# Substitutions in a nanobody against a peptidylprolyl isomerase

Target, a peptidylprolyl isomerase sequence from Diacronema lutheri: MGEDTAAAAPAAEPPGGGVTHEIVRPGNGVTRPRVGSLVTVHYVGTLRSSGKTFDTSRTAGKKPISFRIGEDQVIRGCEIGVLRMSLGERALLTIPSRLGYGDAGGGGGIVPPNADLVFDVELLEIEGRSVAAIGRYEAEVRKWATTKLDAFDADDKFRAKRLREHGTRDGYAAFLDAKVREKLSAVPMHKVGGA

Starting nanobody: QVQLQESGGGLVQAGGSLRLSCAASGTIFHFRLMGWYRQAPGKERELVAGITIRGRTKYADSVKGRFTISRDNAKNTVYLQMNSLKPEDTAVYYCAVETLLADDDDDDNAYWGQGTQVTVSS

In silico complex, binder last:
Amino acid sequence: MGEDTAAAAPAAEPPGGGVTHEIVRPGNGVTRPRVGSLVTVHYVGTLRSSGKTFDTSRTAGKKPISFRIGEDQVIRGCEIGVLRMSLGERALLTIPSRLGYGDAGGGGGIVPPNADLVFDVELLEIEGRSVAAIGRYEAEVRKWATTKLDAFDADDKFRAKRLREHGTRDGYAAFLDAKVREKLSAVPMHKVGGA
Amino acid sequence: QVQLQESGGGLVQAGGSLRLSCAASGTIFHFRLMGWYRQAPGKERELVAGITIRGRTKYADSVKGRFTISRDNAKNTVYLQMNSLKPEDTAVYYCAVETLLADDDDDDNAYWGQGTQVTVSS
């Protein structure tokens, strides 16, 4: 169902849910999380007013964090921002206090009441798949397409069939390119922690 | 580097009430769940009640309607109000904070308190 999403927007909700998004390093542009996705990130959280870091996963000895979007495990602004990212992206999220720690503040007073925040977030994994794992998968998919073109060039029956279906070698190659893009856009939603 | 200190356990008669508190030392900015587990003799540890950083609550079916979890964000303290207590609620109650650390080798990414005994006499 996934109806726990914070995307239930009232008419007053600004574009981007009130979170300003600035890309530091683009992701792959095709693999994106949804509400319900398990994501793994590195982050640096700073107070917007002073630039002072209040929390980070990047100091020596610390690990990235994982959370399921829509389960209220992080501040709302981080959920909104991460939903707009693609795998491998690093972005600065400027988060108004109402989507952060609000009037109460956080961390026993380290984040004061009504503080706007900036989070430098790097999206490392979606459902257990990293940039490296996607890179290996991408190489496999491109090898698959190369194998099909090699078969076209080497097998008269295979070639005849594909010429009927696609017209020319270039037509078949364009079809394979489209299939590569389709396969690379898929994120398995049902296979958690997936190899 | 988070330490958890429980308080509020003890002996109470059936039908009575107790309020458990769990104070966290150190700073906590995010977590999967903060709350209580309990373990009766000879039984496995089970989740009783938990609350997320944004206030979403979870309860074991056996305590719904009787127990209420709440959190004081300013003090990093979580409370469990236990009403209409029954002898089967007798257990050691452990405060826990389940972290958001990435799972690379095991699922044991939580801070635990030492536990507080709750005994409900019939």
């Amino acid at each position: 169902m996934g109806e726990d999403t914070a995307a239930a927007a009232p008419a007053a909700e600004p574009p981007g849910g009130g979170v300003t998004h600035e890309i530091v390093r683009p992701g792959n542009g095709v693999t994106r999380p949804r509400v319900g996705s398990l994501v793994t990130v590195h982050y640096v959280g700073t107070l917007r007013s002073s630039g002072k870091t209040f929390d980070t996963s990047r100091t020596a000895g610390k690990k990235p964090i994982s959370f399921r979007i829509g389960e209220d495990q992080v501040i709302r602004g981080c959920e909104i921002g991460v939903l707009r990212m693609s795998l491998g992206e690093r972005a600065l999220l400027t988060i108004p206090s109402r989507l952060g720690y609000g009037d109460a503040g956080g961390g026993g007073g380290i984040v004061p009441p009504n503080a706007d925040l900036v989070f430098d977030v790097e999206l490392l994994e979606i459902e257990g798949r990293s940039v490296a794992a996607i890179g290996r998968y991408e190489a496999e998919v491109r090898k698959w397409a190369t194998t099909k073109l090699d078969a076209f060039d080497a097998d008269d029956k295979f070639r005849a069939k594909r010429l009927r279906e696609h017209g020319t070698r270039d037509g078949y190659a364009a079809f394979l390119d489209a299939k590569v893009r389709e396969k690379l856009s898929a994120v398995p939603m049902h296979k958690v922690g997936g190899a | 580097q988070v330490q958890l200190q429980e308080s509020g356990g003890g002996l109470v008669q059936a039908g009575g009430s107790l309020r458990l508190s769990c104070a966290a030392s150190g700073t906590i900015f995010h977590f999967r769940l903060m709350g209580w587990y309990r373990q009766a003799p000879g039984k496995e540890r089970e989740l009783v009640a938990g609350i997320t950083i944004r206030g979403r609550t979870k309860y074991a079916d056996s305590v719904k309607g009787r127990f209420t979890i709440s959190r004081d964000n300013a003090k990093n303290t979580v409370y469990l109000q236990m009403n209409s207590l029954k002898p089967e609620d007798t257990a050691v109650y452990y405060c826990a904070v389940e972290t958001l650390l990435a799972d690379d080798d095991d699922d044991d990414n939580a801070y635990w308190g030492q536990g507080t005994q709750v005994t409900v006499s019939s």

The site combines hydrophobic target residues (Y43, F54, I65, F67, V74, Y101, F119) with charged ones (D55, K62, K63, D72, R76, E79) and a glycine-rich loop. All structures and outcomes here are computed, and none comes from an assay.

Numbering is sequential along each chain, not by an antibody scheme. Each round alters the parent sequence, the best binder so far.

## Round 1: I28Y + R32P

In CDR1, I28 grazes target G107, while R32 hydrogen-bonds to the target's S66 backbone and packs against Q73. What do tyrosine and proline do here?

Result: The pair is predicted to be deleterious. Y28 reaches target K62, but P32 hardly touches Q73, and binder F29 and H30 lose hydrogen bonds. Proline may distort the loop.

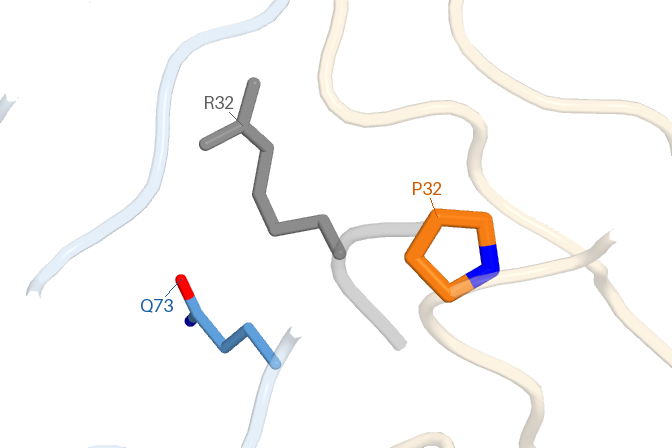
R32P beside target Q73, with the old side chain gray, the new one orange and target residues blue. Only one of the repeated predictions is pictured each time, with dashes for its possible hydrogen bonds; the text counts only contacts that most of the models share.

## Round 2: I28T + T52S

I28 lies at the interface's edge, and T52 in CDR2 packs on target D72 and hydrogen-bonds to its backbone. Can smaller side chains serve?

Result: The change is predicted to be strongly deleterious, and no reliable pose emerges. Serine keeps the hydroxyl, so the missing methyl may matter, though I28T could equally be responsible.

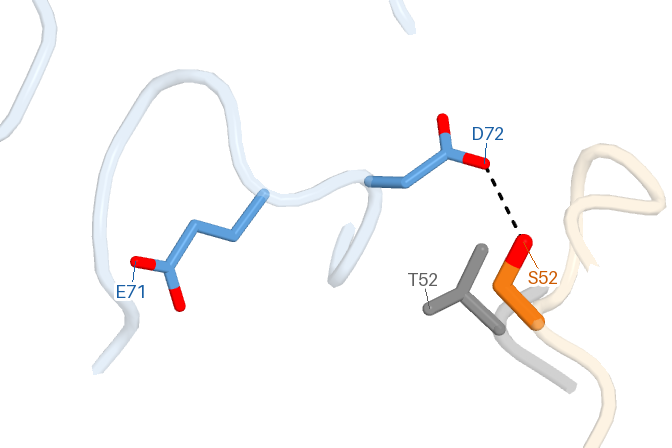
T52S near target E71 and D72.

## Round 3: R32F + A102G

R32 and CDR3's A102 hydrogen-bond to the target backbone at S66 and P64, respectively. How do phenylalanine and glycine fare?

Result: They are predicted to be strongly deleterious, leaving the pose uncertain. Phenylalanine cannot donate arginine's hydrogen bond, and glycine may loosen CDR3.

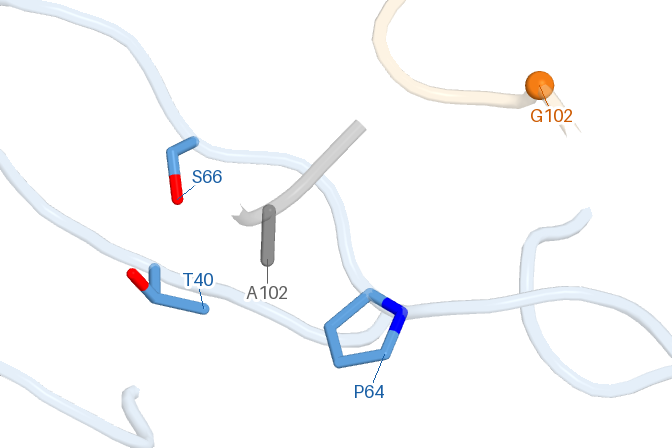
A102G, overlaid on the parent pose, with target T40, P64 and S66.

## Round 4: F29L + R32L + R56F

F29 packs among target F54, Y101, I110 and V111, R32 contacts S66 and Q73, and CDR2's R56 forms a salt bridge with D72. What follows from this hydrophobic trio?

Result: The set is predicted to be highly deleterious, with no dependable pose. Losing either the aromatic ring or the arginines' polar contacts could explain it.

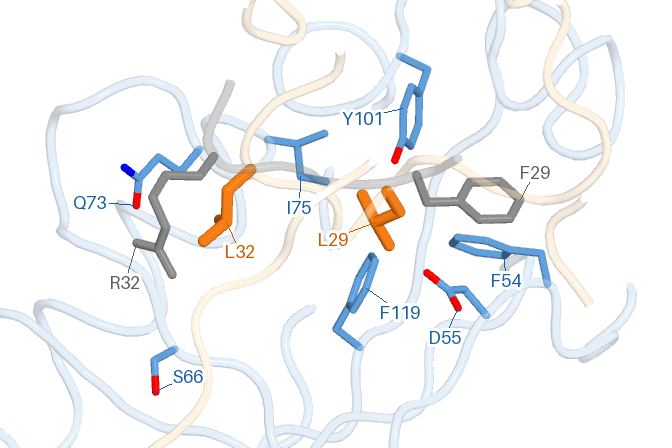
F29L and R32L with target F54, D55, S66, Q73 and Y101.

## Round 5: F31M + R54Y

F31 only brushes target Q73, whereas CDR2's R54 forms salt bridges with target D72 and E79. What is the effect of replacing both?

Result: A strongly deleterious effect is predicted, and the binder cannot be placed confidently. The likelier cause is that neutral tyrosine cannot replace those salt bridges.

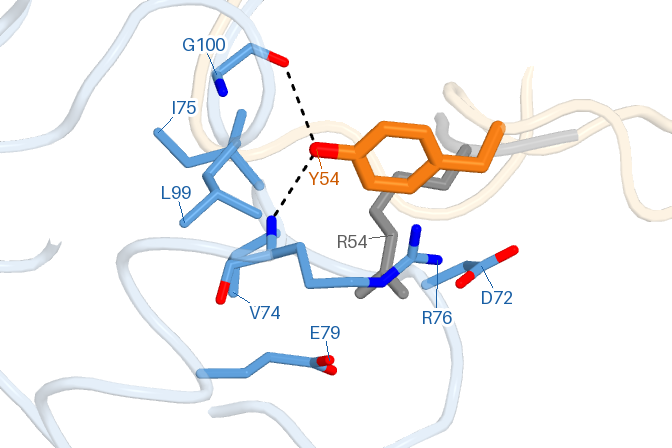
R54Y near target D72, I75, R76 and E79.

## Round 6: H30I + T52N + R56K

H30 hydrogen-bonds to target Y43 and D55, while T52 and R56 both hold D72. How do these replacements compare?

Result: They are predicted to be deleterious, and the pose is unresolved. Lysine preserves the charge, but isoleucine offers no side-chain hydrogen bonds and asparagine may fit differently against D72.

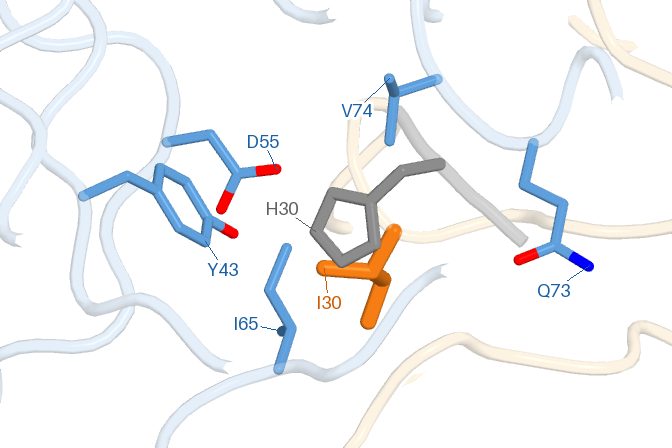
H30I near target Y43, D55 and I65.

## Round 7: H30R + R32K + L101D

H30 bonds to target Y43 and D55, R32 to the S66 backbone, and CDR3's L101 skims target K63, P64 and I65. What do these charged replacements bring?

Result: The combination is predicted to be beneficial and becomes the parent sequence. R30 hydrogen-bonds to the target's K63 backbone, K32 still packs on Q73, and D101 remains peripheral.

CDR1 also rearranges: T27 and the I28 backbone now bond to target D55, and I28 takes over from F29 against target F54. This new seating may explain the gain, but no single substitution can be credited.

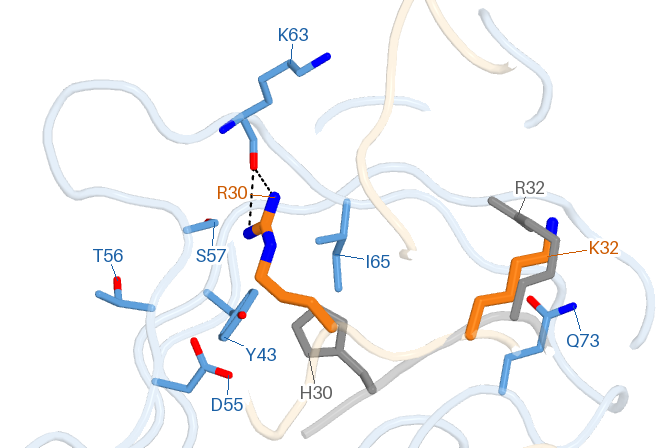
H30R and R32K with target Y43, D55, K63, I65 and Q73.

## Round 8: F31I + A110Y

F31 grazes target Q73, and CDR3's A110 has no lasting target contact. Do such positions matter?

Result: The pair is predicted to be beneficial and is carried forward. Neither residue gains a contact, although binder R30 now packs on target Y43 and framework A74 on target A104. The effect may be indirect, through loop shape.

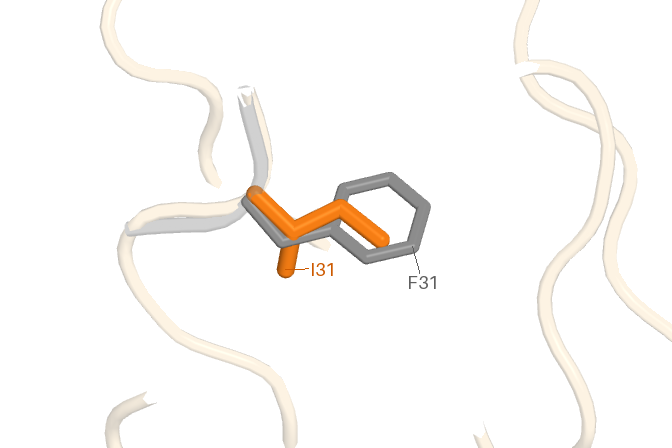
F31I, with no target residue close enough to draw.

## Round 9: I28Y + F29N

I28 now packs against target F54, Y101 and V111, and F29 sits among Y43, I65, V74, C78 and F119. What happens with tyrosine and asparagine?

Result: The substitutions are predicted to be strongly deleterious. The pose shifts, Y28 has no steady contact, and N29 merely brushes target F54 and G107. A small polar amide probably suits this hydrophobic pocket poorly.

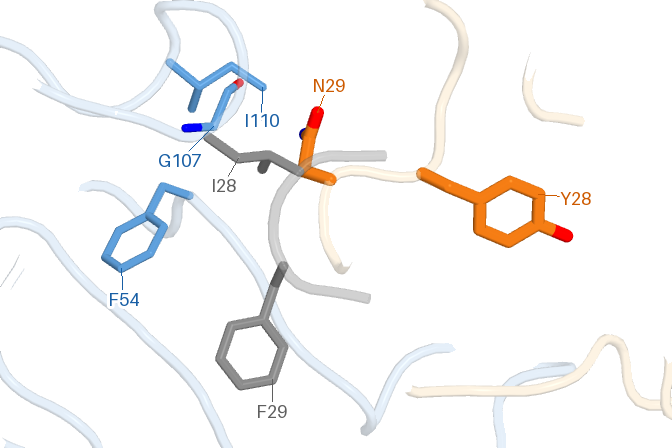
F29N and I28Y with target F54, G107 and I110.

## Round 10: R56G + A102P

R56 pairs with target D72 and bonds to the G70 backbone, while A102 bonds backbone to backbone with target P64. How do glycine and proline compare?

Result: The prediction is strongly deleterious. G56 scarcely reaches D72, and P102 loses contact. Glycine has no charge and proline no backbone NH, so both plausibly contribute.

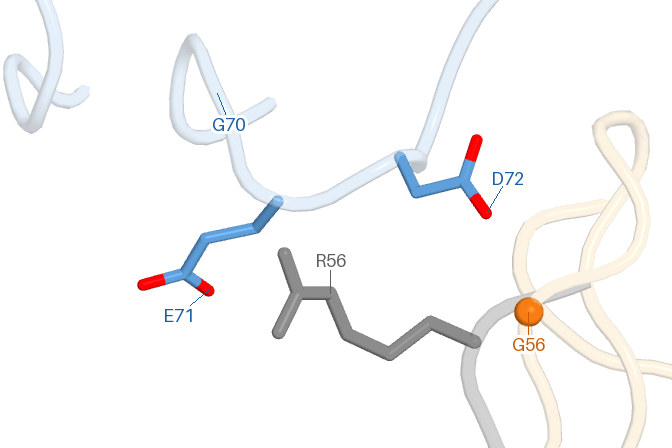
R56G beside target G70, E71 and D72.

## Round 11: R30K + R54L

R30 packs on target Y43 and I65, and R54 bridges D72 and E79. Can lysine and leucine stand in?

Result: This pair is predicted to be deleterious. K30 retains the packing, while L54 touches target D72 and R76 without forming salt bridges. As with R54Y, the lost charge is the likely cost.

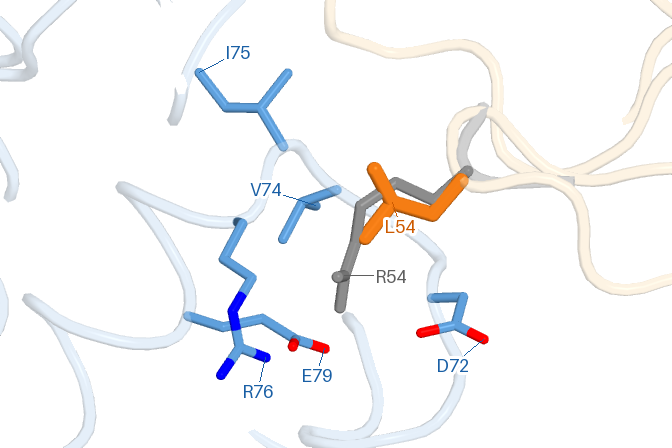
R54L with target D72, I75, R76 and E79.

## Round 12: R30H + D101R

R30 rests on target Y43 and I65, and D101 lies lightly against K63, P64 and I65. What comes of restoring histidine and reversing the charge at 101?

Result: The outcome is predicted to be strongly deleterious. H30 bonds to target D55 but loses arginine's packing. R101 sits near target K62, where like charges may repel.

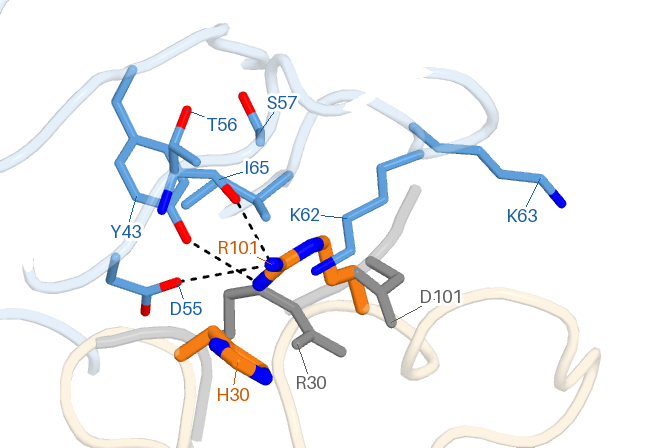
R30H and D101R with target Y43, D55, K62, K63 and I65.

## Round 13: I28L + R30V + D108Q

I28 packs on target F54 and bonds to D55, R30 covers Y43 and I65, and CDR3's D108 grazes K63. How does this set fare?

Result: It is predicted to be highly deleterious. V30 keeps its packing, but L28 loses target F54 and D55, Q108 loses contact, and binder T52, R56 and L100 lose hydrogen bonds. Such scattered losses suggest the whole binder seats less well.

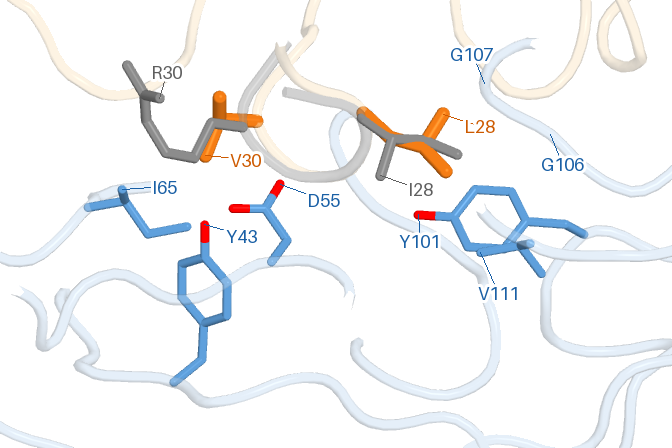
I28L and R30V with target Y43, D55, I65, Y101 and V111.

## Round 14: I53F + L100E

I53 in CDR2 touches target V74, while CDR3's L100 packs on I65 and F67 and bonds to the S66 backbone. What do a ring and an acid change?

Result: Together they are predicted to be strongly deleterious. The pose shifts and F53 gains contacts, including target I75 and Y101, but E100 only skims S66. Placing a charge on that hydrophobic patch probably outweighs the additions.

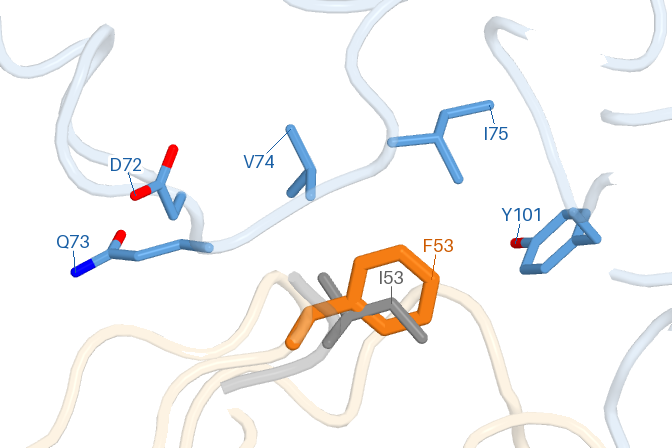
I53F with target D72, Q73, V74, I75 and Y101.

## Round 15: F29G + R30P + L100I

F29 fills the pocket by target F119, R30 lies on Y43 and I65, and L100 covers I65 and F67. What is expected of these replacements?

Result: They are predicted to be strongly deleterious, with no trustworthy pose. Glycine would empty the pocket and proline could bend CDR1, so little can be inferred about L100I.

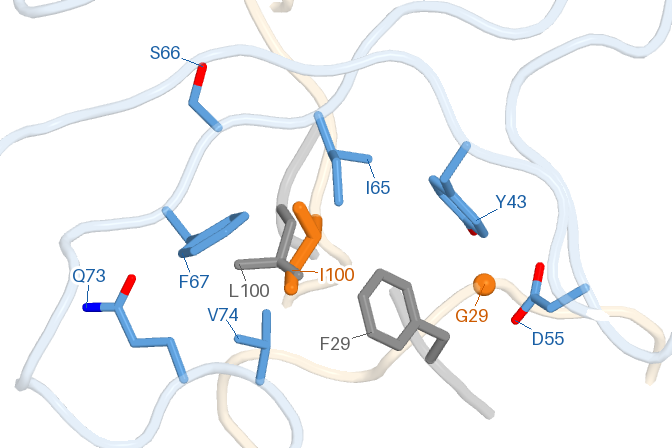
F29G and L100I, overlaid on the parent pose, with target Y43, D55, I65 and F67.

## Round 16: F29V + D101Q

F29 reaches target I65, V74 and C78, while D101 barely meets K63. How do valine and glutamine perform?

Result: A strongly deleterious change is predicted, with a shifted pose. Q101 gains a hydrogen bond to the target's K63 backbone. V29 keeps target Y43, D55 and F119 but loses I65, V74 and C78, suggesting it is too small for the pocket.

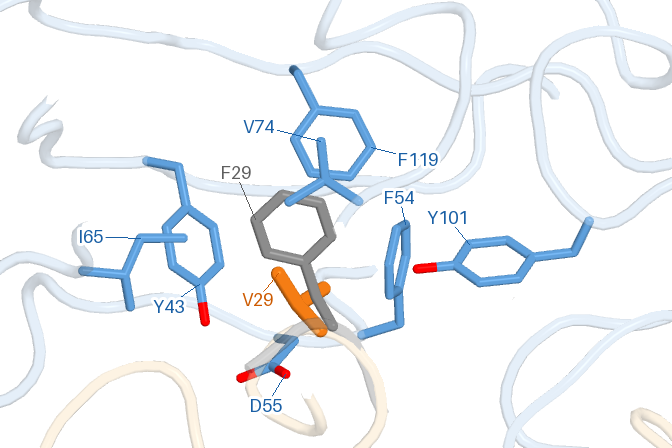
F29V with target Y43, D55, I65, V74 and F119.

## Round 17: D103N + D106P

Neither CDR3 aspartate contacts the target steadily. What follows from replacing them?

Result: The pair is predicted to be beneficial and enters the parent sequence. N103 brushes target K63, and P106 has no steady contact. The contacts do not explain the gain, though a stiffer or less acidic loop might.

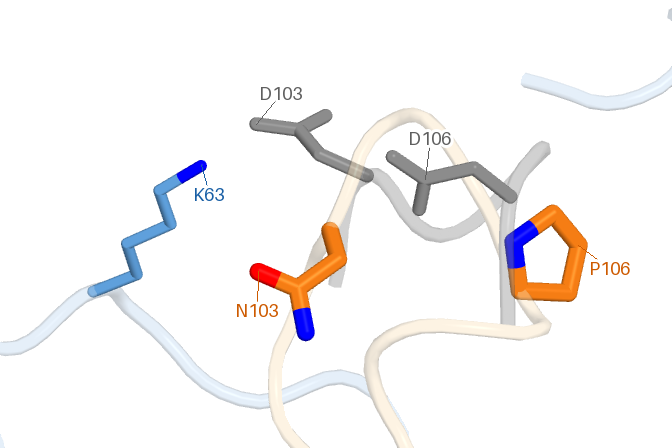
D106P and D103N, with target K63.

## Round 18: R30G + R56S + L100I

R30 packs on target Y43 and I65, R56 holds G70, E71 and D72, and L100 lies on I65 and F67. What is the effect of changing all three?

Result: The set is predicted to be strongly deleterious, and no credible pose is found. Removing both arginines probably sacrifices packing and a salt bridge, and L100I again cannot be judged alone.

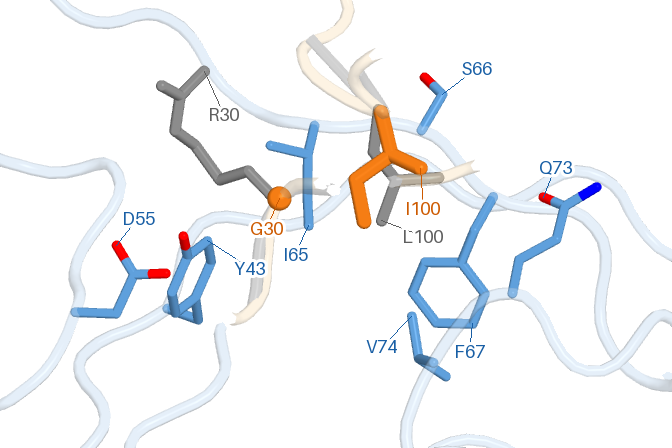
L100I and R30G with target Y43, I65, S66 and F67.

## What the target wants

The best design comes from round 17 and carries H30R + F31I + R32K + L101D + D103N + D106P + A110Y. It is predicted to be far better than the start, with a confidently modelled interface.

Final nanobody: QVQLQESGGGLVQAGGSLRLSCAASGTIFRIKLMGWYRQAPGKERELVAGITIRGRTKYADSVKGRFTISRDNAKNTVYLQMNSLKPEDTAVYYCAVETLDANDDPDDNYYWGQGTQVTVSS

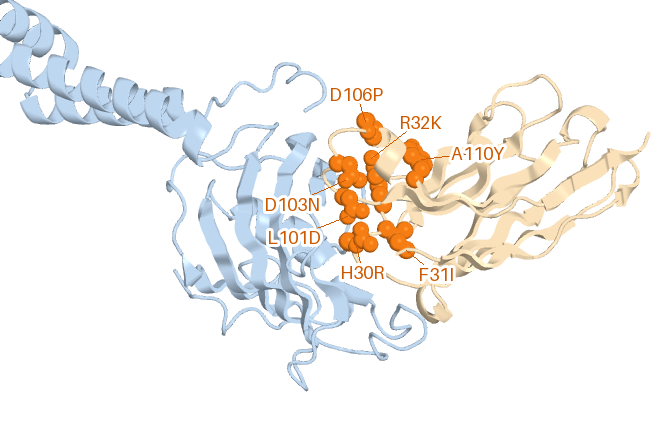
The final complex, with the target pale blue, the binder pale orange and side chains that differ from the start as orange spheres.

Because substitutions came in groups, preferences at single positions are inferences. In CDR1, the predictions favor a large aromatic residue, F29, in the pocket of target Y43, I65, V74, C78 and F119. Beside it, I28 packs on target Y101 and I110, T27 bonds to D55, and the long R30 lies across Y43 and I65.

In CDR2, they favor arginines at 54 and 56 against target D72, with R54 also reaching E79, and T52 bonding to the D72 backbone. In CDR3, they favor hydrophobic L100 on target I65 and F67, with the backbones of L100 and A102 bonding to S66 and P64.

The predictions disfavor smaller or polar residues at binder position 29, loss of the CDR2 positive charges, an acid at 100, a positive charge at 101, and glycine or proline at 102. With these anchors kept, positions that barely touch the target appear to offer room for improvement.